The target is an LTXXQ motif family protein from Mucilaginibacter. Its modelled binding site is mostly helical, with exposed hydrophobic side chains bordered by lysines and arginines. The binder is a 65-residue minibinder with two helices.

Target sequence: MKTNSKLLVILFIAAISLSTVSRTNAQPGTKNMKDSTPEERAQFQTNMMKSKLKLDSGQVSKIREINLKYAKKIQPIITGSDGRFSKMKQAMALQKQKDSELQNVFSKDQYQQYQAFEQEMKNKLTEKLKQN

Starting binder sequence: MLEDLTEEEREFLDRAIRAGVMLMRELYGYGDPSMSEEEKEEIEDLFVEILPLVFEEMREEMAKQ

Computed backbone of the complex, before any changes:
Amino acid sequence: MKTNSKLLVILFIAAISLSTVSRTNAQPGTKNMKDSTPEERAQFQTNMMKSKLKLDSGQVSKIREINLKYAKKIQPIITGSDGRFSKMKQAMALQKQKDSELQNVFSKDQYQQYQAFEQEMKNKLTEKLKQN
Amino acid sequence: MLEDLTEEEREFLDRAIRAGVMLMRELYGYGDPSMSEEEKEEIEDLFVEILPLVFEEMREEMAKQ
């Protein structure tokens, strides 16, 4: 998909602002997140972490609070009027803060598994970037 | 974009990709076990198309100093 700079700006907004209308009907895990509340997004993330990391009930409660906190913090950044570099710097700061809070709740083994999942996704995206 | 990065730019890229993973999850539900590989790839492609624009703006801001 080759686009001029105005179209790339539109795609950037779509990717970050949840403006895409893509909806996979009958698929609960691909719900349109732009119509979701921070509470719904936090619950989705918490359920995924519970399943992947085998969280106990005490951990689930704490992780839900963390996920809600950061879902609320990310929304105004994405919907705000700052440029792309400024938004990315703010997202980077939030990602670092969220990771630190998660580390305080996860066991050592859970945190290592979490980091492995993150590294796998990072590696995949890095390889895609090299192809462009 | 990726071959002549300074060490500082490479560190920024690493941080930006990690933040991008968080954004894909928060905004699109990336990583849900029910998500098809095609849906995952679409989200990944959108992010990797945006990241060079972030770097271009970064370099423009640094050039204004």

Initially, the binder's first helix lies between a target surface around Met88, Ala91 and Met92 and another around Met121, Lys122 and Leu125. Its second helix runs from target Lys128 and Leu129 to target Arg84 and Phe85. All structures and outcomes here are computational predictions, untested by experiment. Each variant edits the current lead, at first the starting design, and is compared with it.

Val48→Tyr/Leu51→Phe is predicted to be severely damaging. Both original residues rest against target Leu129, and the variant cannot be placed reliably on the target. The aromatic rings may be too bulky for this patch, though their effects cannot be separated.

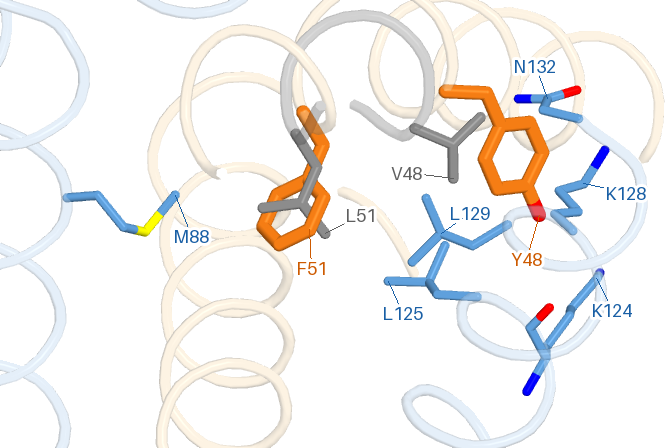
Val48→Tyr/Leu51→Phe is overlaid on the earlier pose, with old side chains in gray, new ones in orange and target residues, including Leu125 and Leu129, in blue. The close-ups each come from a single predicted structure, whose polar contacts are dashed; the discussion ignores those that don't recur across predictions.

Glu44→Asn/Leu51→Lys underperforms badly in silico, again without a dependable pose. Binder Glu44 originally forms salt bridges with target Lys124 and Lys128. Removing that acid while placing a positive charge by target Leu129 plausibly disrupts both charge pairing and hydrophobic packing.

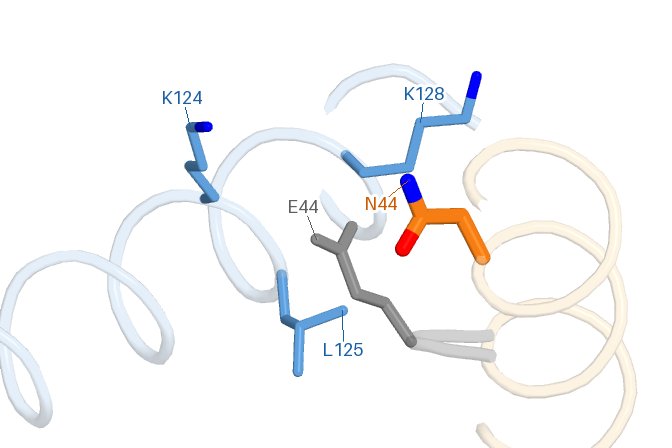
Glu44→Asn is shown with target Lys124, Leu125 and Lys128.

Phe12→Tyr/Ala19→Ile is expected to hurt greatly. In the lead, binder Phe12 touches target Phe85 and Met92, and binder Ala19 sits against target Ala91 and Met92. The variant's placement is uncertain, so crowding by isoleucine or a poorly accommodated hydroxyl remain only possibilities.

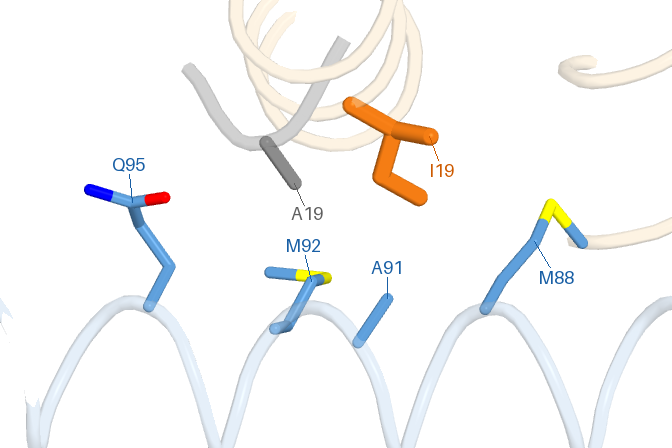
Ala19→Ile is shown with target Met88, Ala91 and Met92.

Leu46→Met/Met58→Phe outperforms the starting design in silico and becomes the current lead. Binder position 46 has no consistent target contact before or after, while position 58 stays against target Phe85. Packing between two aromatic rings could explain the gain, but neither edit is tested alone.

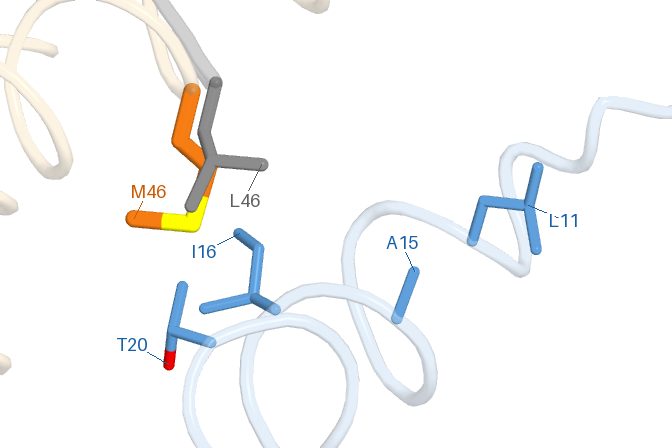
Leu46→Met is shown with target Ala15 and Ile16.

Glu41→Arg/Phe58→Leu underperforms in silico. Arginine gives up a salt bridge to target Lys128 and only grazes that residue, while leucine still meets target Phe85. Both the charge reversal and the loss of the ring may contribute.

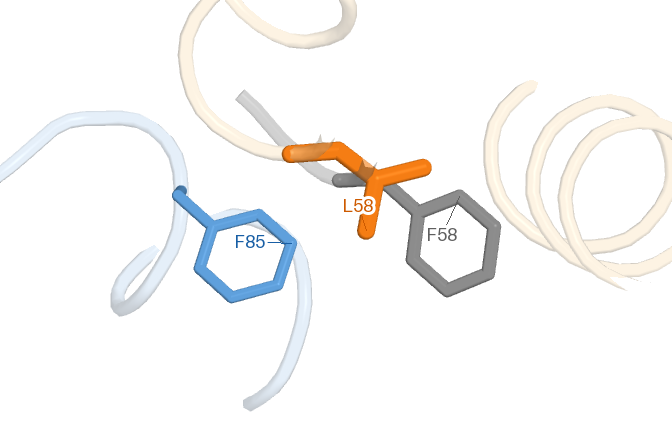
Phe58→Leu is shown with target Phe85.

Ile50→Glu/Pro52→Met is predicted to be advantageous, and both edits are carried forward. Binder position 50 exchanges packing against target Phe12 for a salt bridge with target Arg84, and position 52 moves its contact from target Leu129 to Asn132. The new charge pair may help, as may removing a proline from within a helix.

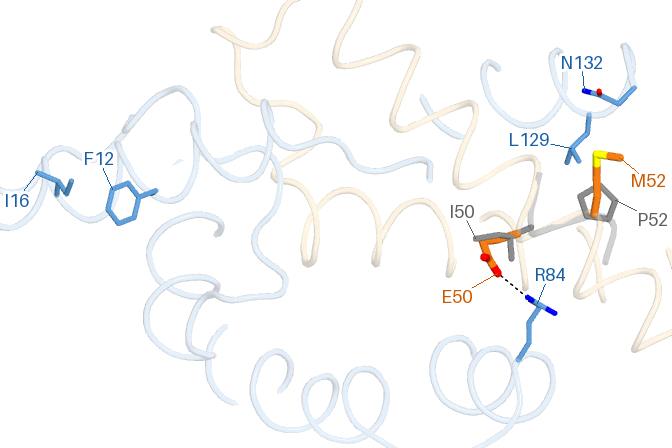
Ile50→Glu/Pro52→Met is shown with target Phe12, Arg84, Leu129 and Asn132.

Ala16→Thr/Glu42→Gln is expected to hurt. Threonine touches target Met92 as well as Met88, which alanine already meets, while binder position 42 stays clear of the interface. Elsewhere, binder Glu26 loses its salt bridge to target Arg41. A polar, β-branched residue may fit poorly in a helix facing these methionines.

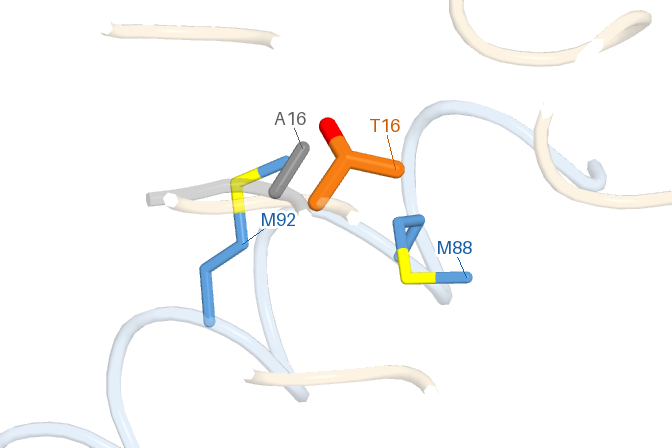
Ala16→Thr is shown with target Met88 and Met92.

Asp14→Glu/Tyr28→Phe is predicted to be tolerated, leaving the current lead in place. The longer acid loses the salt bridge to target Lys122, and phenylalanine only brushes the target loop where tyrosine meets Asn32. Neither original contact appears essential.

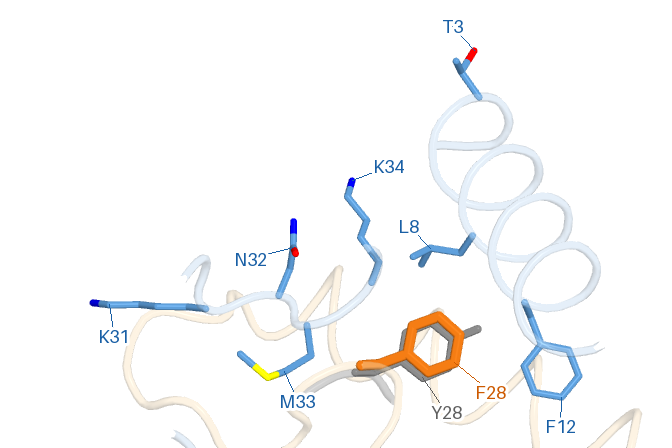
Tyr28→Phe is shown with the target loop from Lys31 to Lys34.

Arg25→Lys/Tyr28→Phe roughly matches the lead in silico and is not kept. Lysine preserves the salt bridge to target Glu118 and the packing against Met121, though not the backbone hydrogen bond to target Gln45. Phenylalanine again skims the loop. Either basic residue seems adequate at binder position 25.

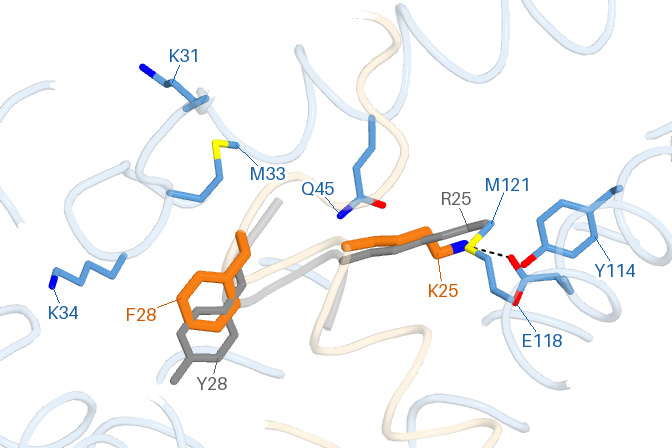
Arg25→Lys/Tyr28→Phe is shown with target Met33, Gln45, Glu118 and Met121.

Leu2→Glu/Leu51→Ile is expected to make little difference and is set aside. Binder position 2 loses target Leu129 but retains Lys130, while isoleucine maintains position 51's contact with target Leu129. Given the earlier phenylalanine and lysine variants, this suggests that position 51 suits a medium aliphatic side chain.

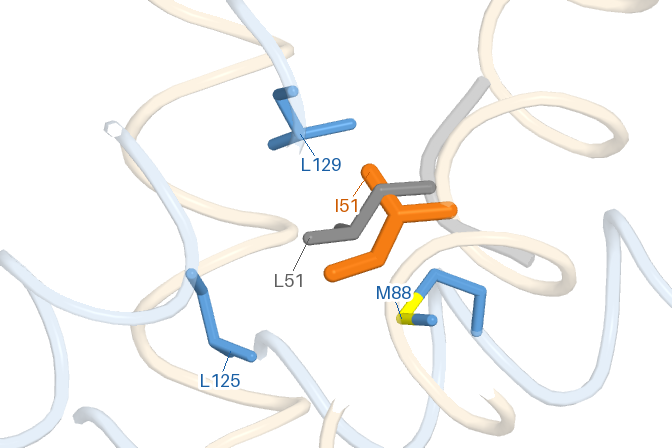
Leu51→Ile is shown with target Met88, Leu125 and Leu129.

Arg15→Glu/Arg25→Gln is predicted to be tolerated, with no change of lead. Glutamate stays against target Met92 and adds a salt bridge to Lys96, while glutamine replaces the salt bridge to target Glu118 with a hydrogen bond. The gain and loss may cancel, or both may matter little.

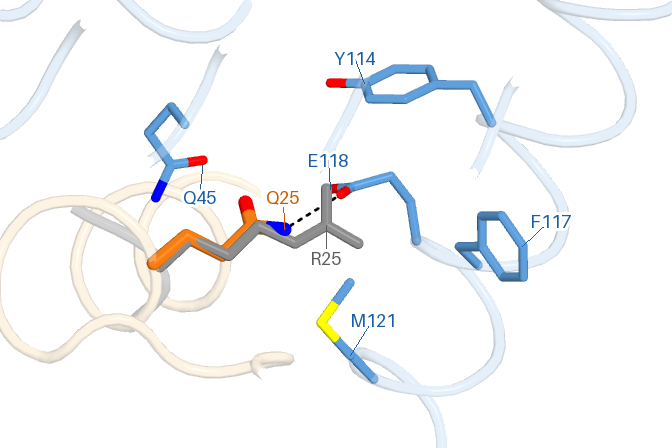
Arg25→Gln is shown with target Gln45, Glu118 and Met121.

Leu27→Phe/Gly29→Ala performs about as well as the lead in silico and is not adopted. Phenylalanine reaches target Arg41 and Ile74, but leucine's backbone hydrogen bonds with target Met33 and Lys34 disappear. Alanine settles against target Met33 and Phe44, which glycine scarcely reaches. The added packing thus brings no evident net benefit.

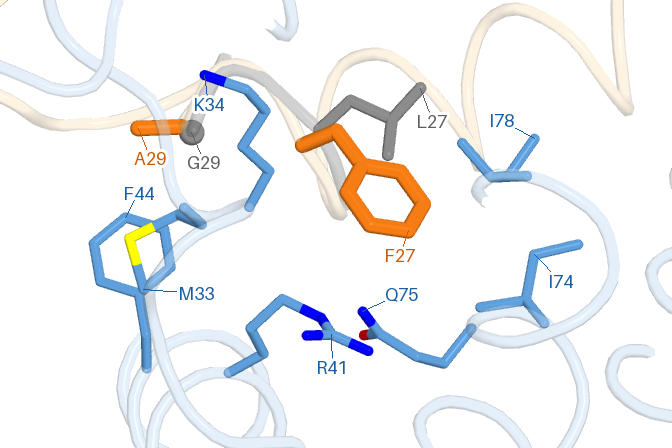
Leu27→Phe/Gly29→Ala is shown with target Met33, Arg41, Phe44 and Ile74, with the old binder overlaid on the new pose.

Arg15→Glu/Met22→Phe is expected neither to help nor to hurt, so the lead stands. The salt bridge to target Lys96 reappears, and binder position 22 trades target Ala91 for Leu94 and Lys98. Binder Glu26 loses its pairing with target Arg41, possibly offsetting any gain.

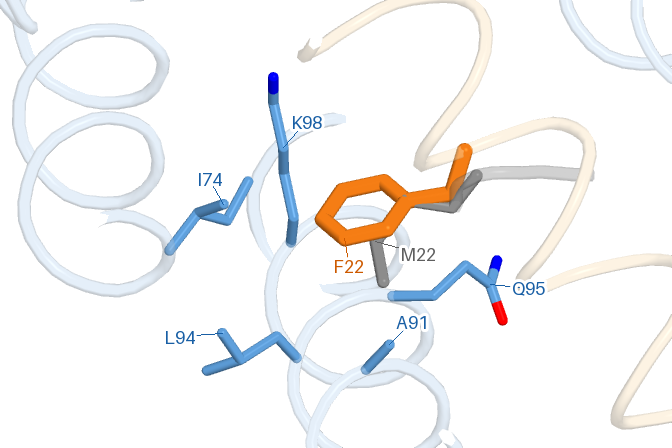
Met22→Phe is shown with target Ile74, Ala91, Leu94 and Lys98.

Met22→Tyr/Tyr28→Glu is predicted to be tolerated but is not retained. Binder position 22 leaves target Ile74 and Ala91, keeps Gln95 and gains Leu94. Position 28 switches from target Asn32 to target Phe12 and Lys34. Both positions seem able to accommodate different side chains by changing partners.

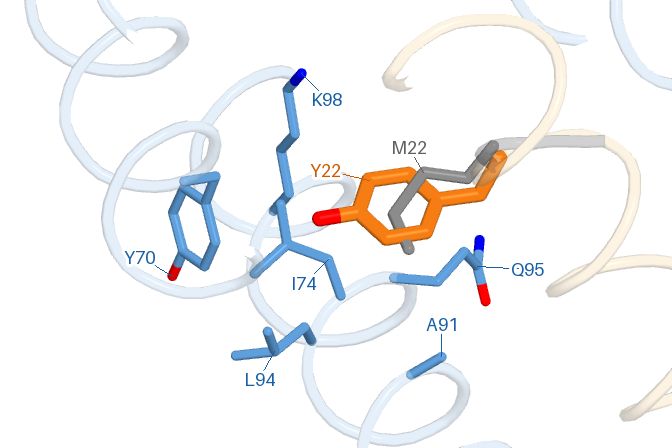
Met22→Tyr is shown with target Ile74, Ala91, Leu94 and Gln95.

Ala19→Asn/Tyr28→Asp underperforms by a wide margin in silico. The pose shifts, with asparagine against target Met88 as well as Ala91 and Met92, and aspartate leaving target Asn32 for glancing contacts with Val9 and Phe44. Because binder position 28 accepts glutamate, the likelier cause is a larger, polar residue in the hydrophobic space at position 19, although this edit is not isolated.

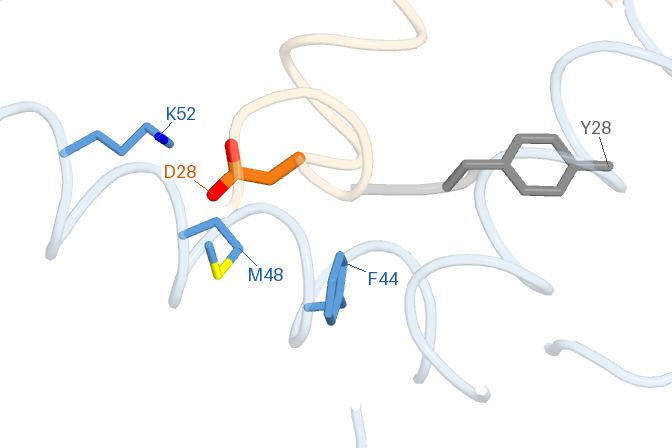
Tyr28→Asp is shown with target Phe44, Met48 and Lys52, with the old binder overlaid on the new pose.

Arg18→Tyr/Val48→Tyr is predicted to be highly damaging. Binder Tyr18 removes a like-charge approach to target Lys122 and hydrogen-bonds to target Asp99. Binder Tyr48 keeps valine's contacts with target Lys128 and Leu129 and hydrogen-bonds to the target backbone at Leu125. These contacts do not explain the decline, though binder Glu44 loses its salt bridge to target Lys124. Both variants carrying Val48→Tyr fare very poorly, which points tentatively to excess bulk there.

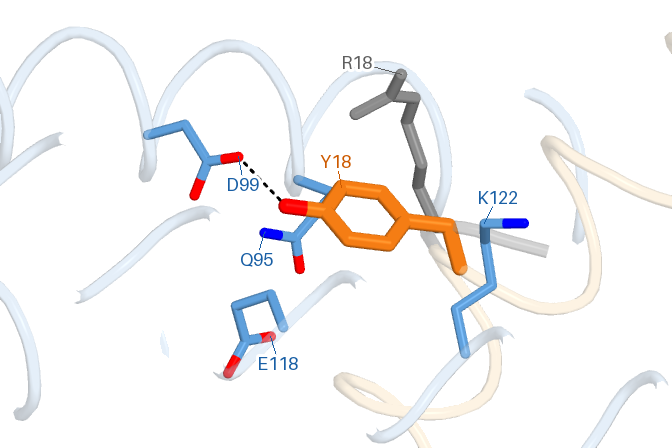
Arg18→Tyr is shown with target Gln95, Asp99, Glu118 and Lys122.

Gly20→Ala/Arg25→Lys is expected to help and becomes the current lead. Alanine lightly touches target Leu125, where glycine has no consistent contact, and lysine retains arginine's interactions with target Gln45, Glu118 and Met121. Since Arg25→Lys also appears in a neutral variant, alanine may be contributing by stabilizing the helix, but it is not tested alone.

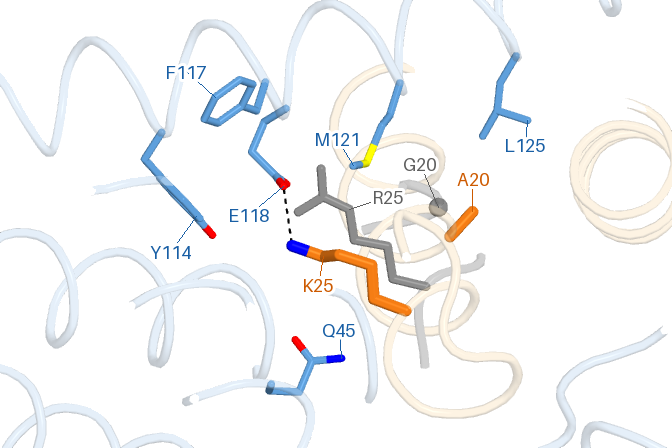
Gly20→Ala/Arg25→Lys is shown with target Gln45, Glu118, Met121 and Leu125.

The best design overall carries Gly20→Ala/Arg25→Lys/Leu46→Met/Ile50→Glu/Pro52→Met/Met58→Phe. It far outperforms the starting design in silico, and its interface is predicted with confidence.

Final binder sequence: MLEDLTEEEREFLDRAIRAAVMLMKELYGYGDPSMSEEEKEEIEDMFVEELMLVFEEFREEMAKQ

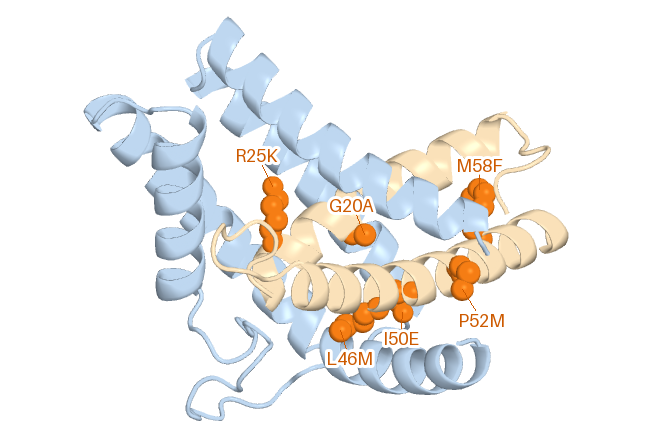
The final complex is shown with the target in pale blue, the binder in pale orange and side chains that differ from the start as orange spheres.

For this target, the predictions favor a closely fitted hydrophobic face on two regular helices. On the binder's first helix, that means small residues at positions 16 and 19 against target Met88, Ala91 and Met92. On the second, it means modest aliphatic side chains at 48 and 51 against target Leu129, and phenylalanine at 58 beside target Phe85. Binder Ile17, Val21, Met24 and Val54 complete this face but are never varied. Around it, the favored design places acids at 44 and 45 near target Lys128, acids at 50 and 57 near target Arg84, and a basic residue at 25 near target Glu118, where glutamine also appears acceptable.

Binder positions 15, 22 and 27 accept the replacements tried without clear benefit. The predictions disfavor variants with larger or polar residues at 16 and 19, tyrosine at 48, or phenylalanine or lysine at 51, and they favor variants that replace the helical glycine at 20 and proline at 52. Because every variant pairs two edits, these preferences for individual positions remain inferences.